A lone tryptophan sits on a strand of the target, a Fis family transcriptional regulator from Salinivibrio. That strand, a neighbouring helix and nearby loops form the site for a 92-residue minibinder.

Target sequence: MRKTDKKYDKAIREALTDVCELTMEKVEGFEWLTHEVNYQRFPQSLTVRLMFKDRQTLASFEQSDDYQPALDDMQSRLAAAGVTLKNITRHVQLGTL

Starting binder: SLVKKKVRKAIMLGAFQARLFIANRENFLKYGEDLDEEDIKDLKEEKKEAKKFLKKFLDFLEKHDKLKSDEERKELLKVFNEPKNEFLEFIQ

Modelled complex:
Amino acid sequence: MRKTDKKYDKAIREALTDVCELTMEKVEGFEWLTHEVNYQRFPQSLTVRLMFKDRQTLASFEQSDDYQPALDDMQSRLAAAGVTLKNITRHVQLGTL
Amino acid sequence: SLVKKKVRKAIMLGAFQARLFIANRENFLKYGEDLDEEDIKDLKEEKKEAKKFLKKFLDFLEKHDKLKSDEERKELLKVFNEPKNEFLEFIQ
């Protein structure tokens, strides 16, 4: 396992923990998030999936004024961790439990 | 109550951190290059240990959701902090 992959692994976990904490506080029906990353295709392969209680809360979030600021916050926190994503929308999925 | 929400959030965040660590180990096992047998063994052991912490934190969440008073919730949080700190040290 490469040293740089371990560094990004820790930085991503810390950034996404902060994202999760803020989203839990501000977004009704949000439960938790998951991620997937292939370090051979990094950072393009990074995907974050936001998990919601049900389809109604998911749809409400997606249509809300909170949606784009939440994605911008995630992009900013990942960028501060050294993970620069040009188009955050391509890296975020919404799902239900 | 404000205490109920805060304690529940703290436990959920601990469980979330365990899920993230497990997911990262799965990502390394699935996509990692140049992994020798010792690397694979270490990743699998780390994932297994993190799953034990995750189960423990989910048990805390279940206990929390059955509590009726904020005094009980505050006490549960004090008990929860020990395995949470052990987990944070483990994933350092």
């Amino acid at each position: 396992m490469r040293k740089t992959d371990k560094k990004y692994d820790k930085a991503i976990r810390e950034a996404l923990t902060d994202v999760c904490e803020l989203t839990m506080e501000k977004v009704e029906g949000f439960e938790w998030l998951t991620h997937e990353v292939n370090y051979q295709r990094f950072p393009q392969s990074l995907t974050v999936r936001l998990m919601f209680k049900d389809r109604q809360t998911l749809a409400s979030f997606e249509q809300s004024d909170d949606y784009q600021p939440a994605l911008d916050d995630m992009q900013s926190r990942l960028a501060a961790a050294g993970v620069t994503l040009k188009n955050i929308t391509r890296h975020v999925q919404l799902g239900t439990l | 109550s404000l205490v109920k929400k805060k304690v529940r959030k703290a436990i959920m965040l601990g469980a979330f951190q365990a899920r993230l660590f497990i997911a990262n180990r799965e990502n390394f096992l699935k996509y990692g290059e140049d992994l020798d047998e010792e690397d694979i063994k270490d990743l699998k052991e780390e994932k297994k240990e993190a799953k034990k912490f995750l189960k423990k934190f989910l048990d805390f969440l279940e206990k929390h959701d059955k509590l009726k008073s904020d005094e009980e919730r505050k006490e549960l949080l004090k008990v929860f902090n020990e395995p949470k700190n052990e987990f944070l040290e483990f994933i350092q």

All structures here are predictions, and every outcome is computed from the modelled interface rather than measured.

At the start, the binder's first helix makes most of the contacts. Its Phe16 and Leu20 lie between the target's helix and strand, its Arg19 rests against the tryptophan, Trp32, and its Asn24 and Arg25 meet target Asp9. The following loop and second helix reach target Met1.

## Mutant 1: Gln17 to His

Changing Gln17 to His in the binder's first helix gives a predicted loss. Both side chains lie against target Thr17, while elsewhere binder Met12 gains target Glu31 and binder Lys9 leaves target Glu21. These contacts do not clearly explain the result, and Gln17 stays.

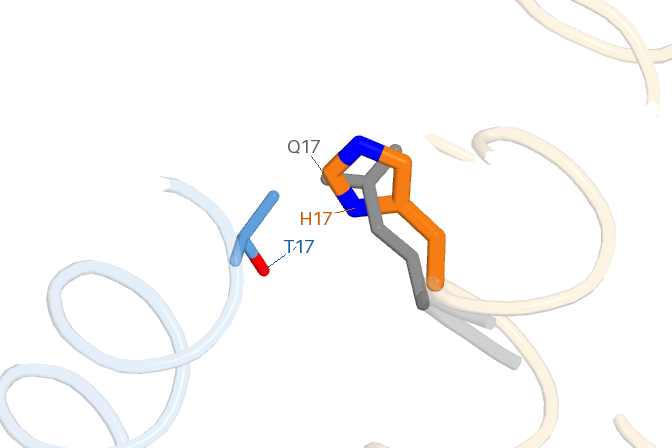
Gln17 to His beside target Thr17, with the old side chain gray, the new one orange and the target's residues blue. Each close-up shows one of several predicted models, with close polar atoms joined by dashes; only those that persist from model to model count as bonds in the text.

## Mutant 2: Phe16 to Tyr

Phe16 to Tyr is predicted to weaken binding. The ring still touches target Leu16, Thr17, Cys20 and Leu33, and adds a hydrogen bond to the Leu16 backbone. However, binder Met12 loses target Met24, and binder Leu20 loses target Leu16. Fitting a hydroxyl onto an already large side chain may disturb the neighbouring packing.

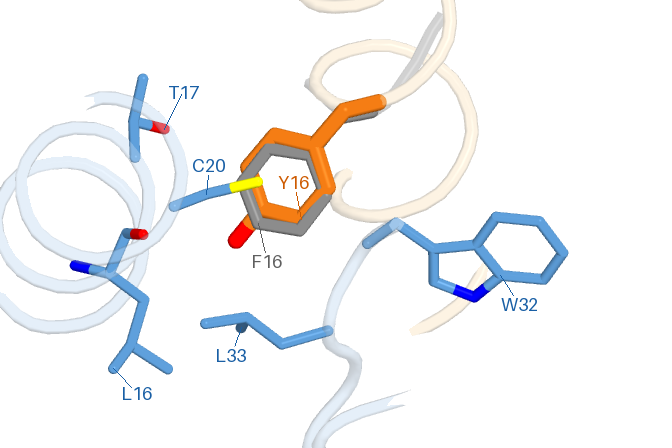
Phe16 to Tyr among target Leu16, Thr17, Cys20, Trp32 and Leu33.

## Mutant 3: Phe28 to Ile

With Phe28 to Ile, late in the first helix, computed binding goes down. Phenylalanine spans target Met1, Asp5, Asp9 and Tyr39, whereas isoleucine reaches only Met1. The shorter, branched side chain probably cannot cover the surface that a flat ring does.

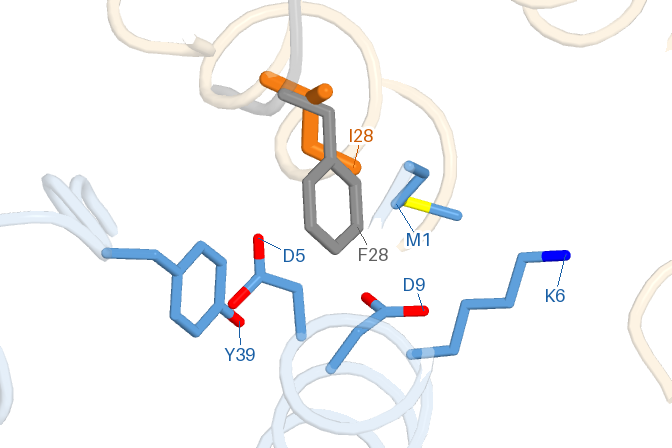
Phe28 to Ile with target Met1, Asp5, Lys6, Asp9 and Tyr39.

## Mutant 4: Asn27 to Lys

Asn27 to Lys makes a poorer predicted binder. Asparagine lies along target Glu36 and Val37 and hydrogen-bonds to the Val37 backbone. Lysine forms a salt bridge with Glu36 but gives up Val37, and some packing earlier in the binder's helix disappears. The charge pair seems a poor trade for a short, well-placed amide. The starting binder remains the best design so far.

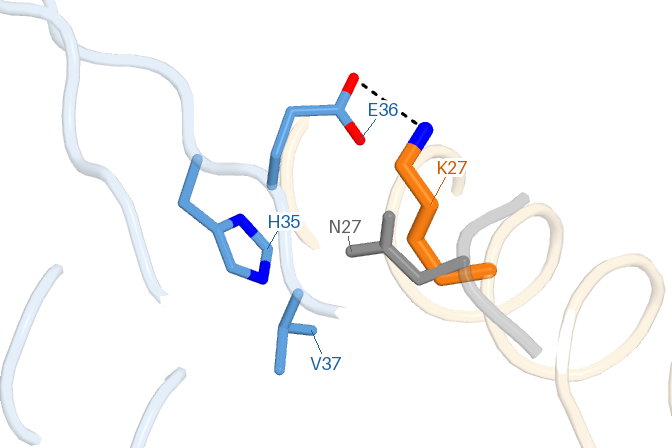
Asn27 to Lys next to target His35, Glu36 and Val37.

## Mutant 5: Lys9 to Asn and Leu43 to Phe

Together, Lys9 to Asn and Leu43 to Phe bring a predicted gain. In the first helix, position 9 exchanges contact with target Glu21 and a salt bridge to Glu25 for contact with Met24. In the second, Phe43 keeps target Met1 and also reaches Lys6. Binder Phe16 shifts from target Leu16, Thr17 and Leu33 toward Met24, Phe30 and Glu31.

The larger ring at position 43 may help by covering more surface, but neither replacement can be credited alone. Both are carried forward.

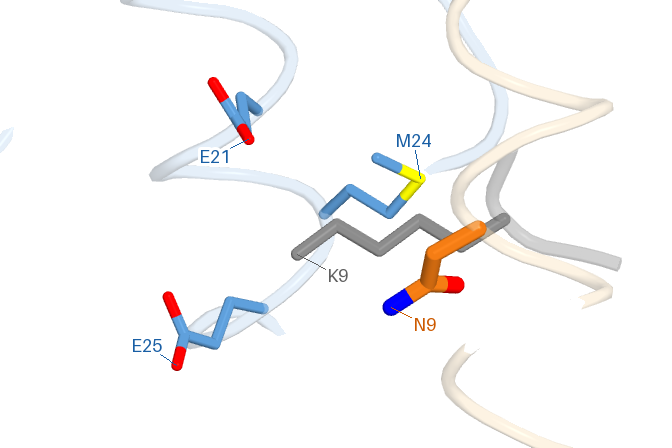
Lys9 to Asn near target Glu21, Met24 and Glu25.

## Mutant 6: Phe43 to Arg

Phe43 to Arg leaves computed binding about level with the best design so far. Arginine loses target Lys6 but holds Met1, and binder Asp39 gains a hydrogen bond to the Met1 backbone. Arginine's long hydrocarbon stem may stand in for the ring. Phe43 is kept.

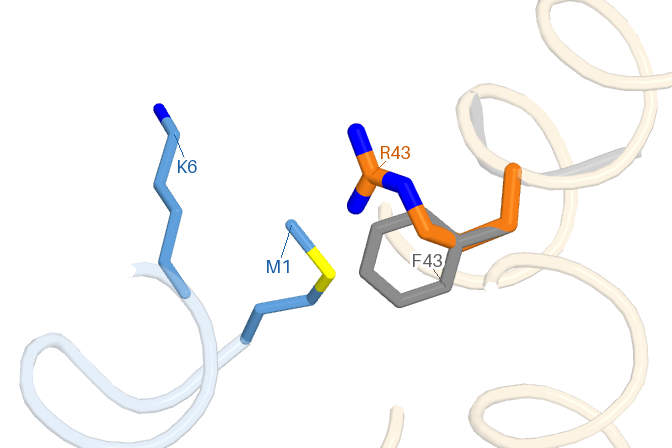
Phe43 to Arg beside target Met1 and Lys6.

## Mutant 7: Asn24 to Ser

Asn24 to Ser is predicted to strengthen binding greatly. In the best design so far, this first-helix asparagine hydrogen-bonds to target Asp9, Arg13 and His35. Serine keeps only the bond to Asp9, and binder Leu20 now meets target His35. A plausible reading is that the spot is tight, so a small side chain lets the helix settle, which outweighs the lost hydrogen bonds. Ser24 is carried forward.

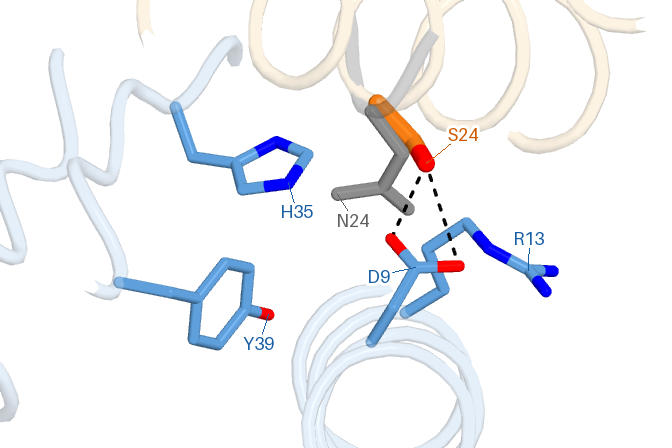
Asn24 to Ser among target Asp9, Arg13, His35 and Tyr39.

## Mutant 8: Asn9 to Phe and Leu20 to His

Combining Asn9 to Phe with Leu20 to His gives a large predicted loss. Phe9 extends from target Met24 to Glu21 and Glu25. His20 keeps target Arg13, Leu16 and His35, adding a hydrogen bond to the last, but loses Thr17. Burying a polar ring in leucine's place could be costly, as could covering glutamates with phenylalanine. The pairing does not separate these effects, and neither replacement is kept.

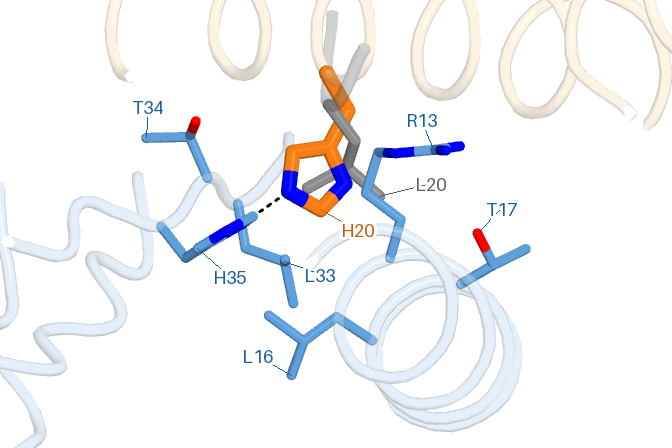
Leu20 to His with target Arg13, Leu16, Thr17, Leu33, Thr34 and His35.

## Mutant 9: Leu20 to Phe and Phe21 to Glu

Leu20 to Phe with Phe21 to Glu is predicted to diminish binding. Phe20 reaches target Cys20 and Leu33 but leaves His35. Glu21 stays against target Arg13 and adds a salt bridge to it. Meanwhile, binder Arg25 loses its salt bridge to target Asp9, and the backbone of binder Tyr31 loses its hydrogen bond to target Gln40. The local gains may come at the expense of the fit further along the helix, and either replacement could be responsible.

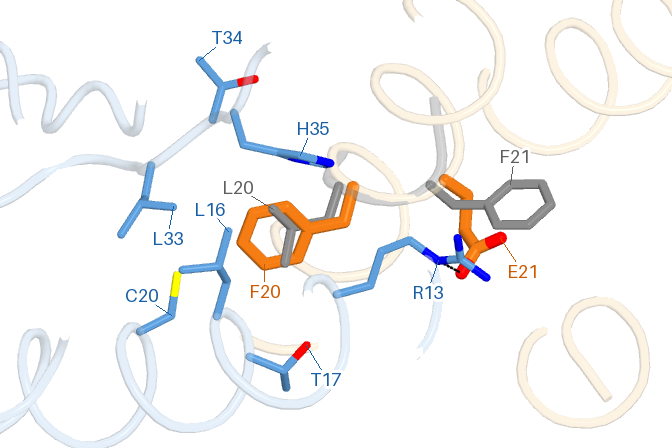
Leu20 to Phe and Phe21 to Glu near target Arg13, Leu16, Cys20, Leu33 and His35.

## Mutant 10: Gln92 to Asn

After Gln92 to Asn, predicted binding is essentially unchanged. The binder's last residue goes from having no consistent partner to hydrogen-bonding with target Lys10. A bond from a probably mobile chain end may be worth little, and Gln92 stays.

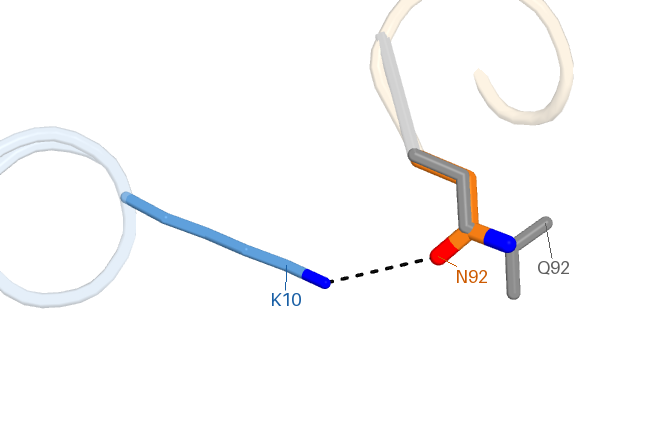
Gln92 to Asn beside target Lys10.

## Mutant 11: Leu13 to His

Leu13 to His yields a comparable predicted binder. From the first helix, leucine touches target Thr17, Glu21 and Met24, while histidine retains only Thr17. The wider contact appears dispensable here, though the replacement is not adopted.

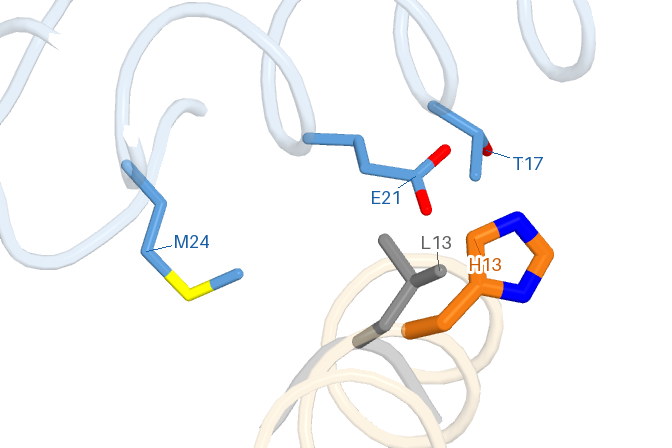
Leu13 to His facing target Thr17, Glu21 and Met24.

## Mutant 12: Ser24 to Arg

With Ser24 to Arg, computed binding goes down sharply. Arginine turns the hydrogen bond with target Asp9 into a salt bridge, but also brings its positive charge against target Arg13. Further away, binder Asn9 and Phe16 lose target Met24. Bulk and charge repulsion probably both count against it.

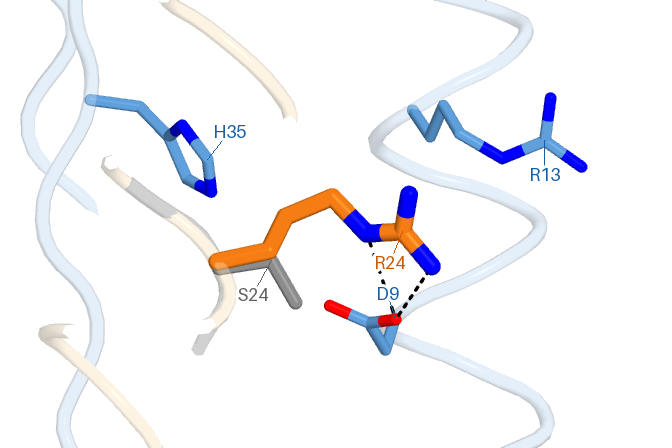
Ser24 to Arg among target Asp9, Arg13 and His35.

## Mutant 13: Asp34 to Phe

Asp34 to Phe, in the loop after the first helix, makes no appreciable difference to predicted binding. Aspartate only grazes target Met1, whereas Phe34 forms a backbone-to-backbone hydrogen bond with it and leans on target Arg2. Binder Glu33 also gains a salt bridge to Arg2. These additions may be too exposed to matter, and Asp34 stays.

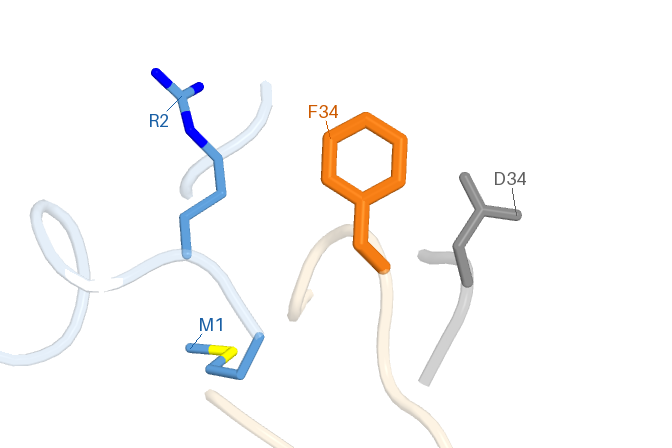
Asp34 to Phe next to target Met1 and Arg2.

## Mutant 14: Lys5 to Tyr

Lys5 to Tyr is predicted to be roughly neutral. The lysine, early in the first helix, just brushes target Glu25, and tyrosine finds no lasting contact. There seems to be little at stake at this edge of the interface.

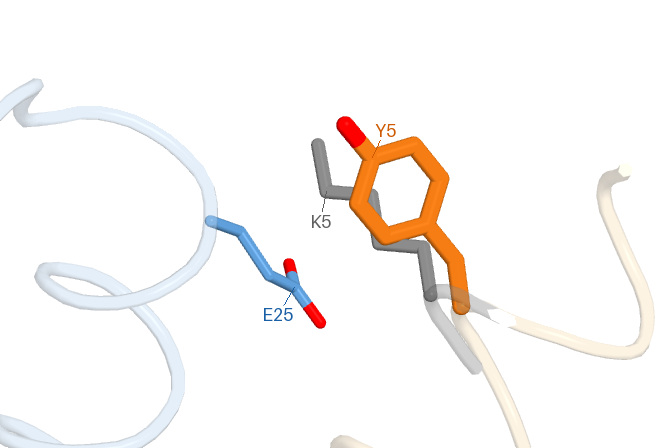
Lys5 to Tyr with target Glu25.

## Mutant 15: Ser24 to Tyr

Ser24 to Tyr produces a far poorer predicted binder. Tyrosine gives up the hydrogen bond to target Asp9, lies against Asp9 and Tyr39, and bonds to the backbone of target Asp5. Binder Phe16 changes partners too, suggesting that the helix shifts. Since tyrosine is uncharged, size is the likeliest problem it shares with arginine here.

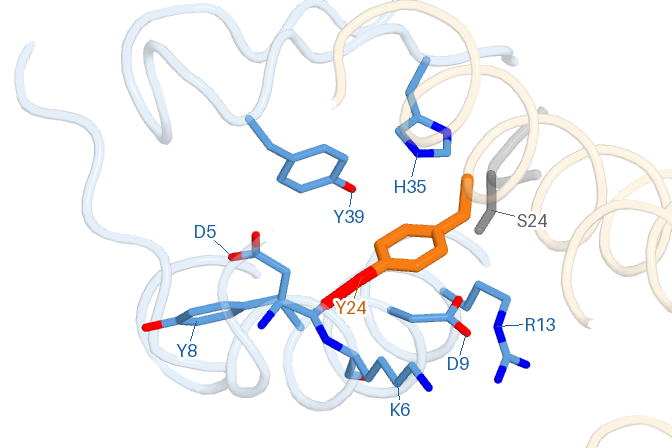
Ser24 to Tyr among target residues including Asp5, Asp9, Arg13, His35 and Tyr39.

## Mutant 16: Tyr31 to Thr and Leu35 to Tyr

With Tyr31 to Thr and Leu35 to Tyr, computed binding holds about steady. At the end of the first helix, Thr31 keeps target Asn38 but loses Val37 and the hydrogen bonds to Glu36 and Gln40. In the loop, Tyr35 firms up a marginal contact with target Met1 and hydrogen-bonds to Asp5. The changes may offset each other, or both may matter little. Neither is kept.

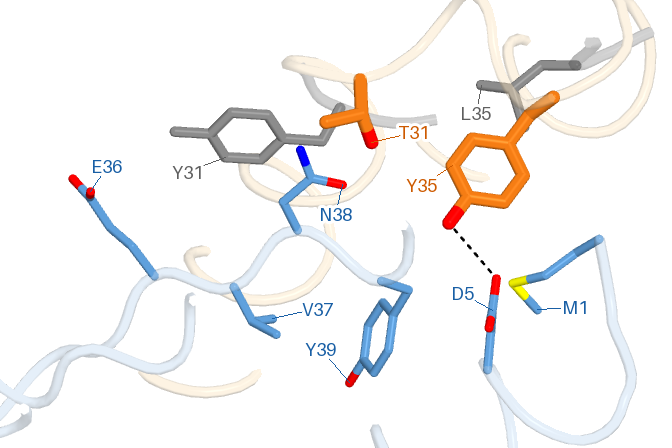
Tyr31 to Thr and Leu35 to Tyr with target Met1, Asp5 and Glu36 through Tyr39.

## Mutant 17: Glu33 to Thr

Glu33 to Thr brings neither a clear predicted gain nor a loss. Either side chain at this loop position touches target Gln40, so the contact apparently needs no negative charge. Glu33 stays.

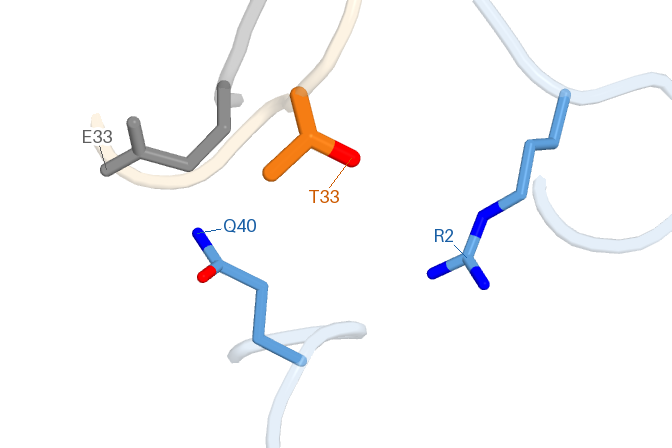
Glu33 to Thr near target Arg2 and Gln40.

## Mutant 18: Phe16 to Thr

Phe16 to Thr is predicted to boost binding. In the best design so far, the ring touches target Cys20, Met24, Phe30, Glu31 and Trp32; threonine sits against just Cys20 and Leu33. Binder Arg8 gains a salt bridge to target Glu31, and binder Met12 settles against Glu31 and Trp32, although binder Tyr31 loses its backbone hydrogen bond to target Gln40.

Removing the ring may let the helix approach the target's strand, which would also fit the predicted loss with the larger tyrosine. Thr16 is carried forward.

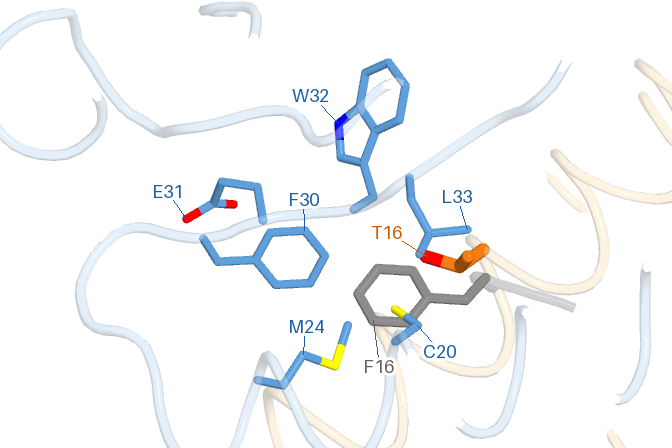
Phe16 to Thr with target Cys20, Met24 and Phe30 through Leu33.

## Mutant 19: Phe43 to Asn

Phe43 to Asn is predicted to weaken binding greatly. The contacts with target Met1 and Lys6 vanish with nothing stable in their place, and binder Asn9 loses target Met24. Unlike phenylalanine or arginine, asparagine is probably too short and polar to hold the second helix against Met1.

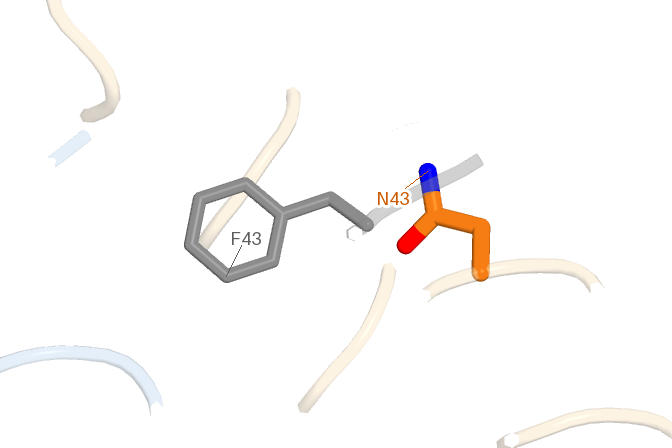
Phe43 to Asn, with the old binder laid onto the new pose and no target residue near enough to draw.

## The overall best design

Mutant 18 is the best design overall. It carries Lys9 to Asn, Phe16 to Thr, Asn24 to Ser and Leu43 to Phe, and is a far better predicted binder than the start, with a confidently modelled interface.

Final binder: SLVKKKVRNAIMLGATQARLFIASRENFLKYGEDLDEEDIKDFKEEKKEAKKFLKKFLDFLEKHDKLKSDEERKELLKVFNEPKNEFLEFIQ

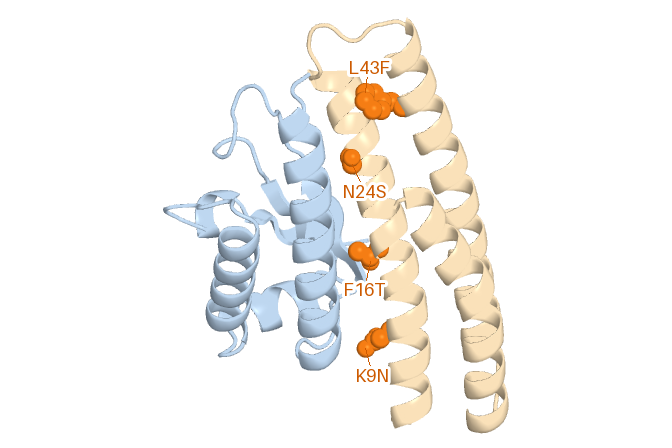
The final complex, with the target pale blue, the binder pale orange and side chains that differ from the start as orange spheres.

## What this target wants

The predictions favor a long helix with small side chains at binder positions 16 and 24: threonine against target Cys20 and Leu33, and serine hydrogen-bonded to target Asp9. Between them, binder Leu20 bridges the target's helix and strand. Leucine is the safest choice there, although its alternatives appear only in paired replacements. The models also prefer glutamine at 17, asparagine at 27 to meet the backbone of target Val37, and a broad ring at 28 between target Met1 and Tyr39. Position 43 appears to need enough nonpolar reach to touch target Met1, which phenylalanine or arginine supplies.

Around these positions, binder Arg8, Arg25 and Lys30 pair with target Glu31, Asp9 and Glu36, though their separate contributions are untested. The replacements tried at binder positions 5, 13, 33, 34 and 92 hardly move computed binding.

Above all, the predictions argue against bulk at position 24 and a short polar side chain at 43. They also discourage enlarging a central side chain just to add a hydrogen bond or salt bridge, since Tyr16, Arg24 and Lys27 in the binder each make one and each give a predicted loss.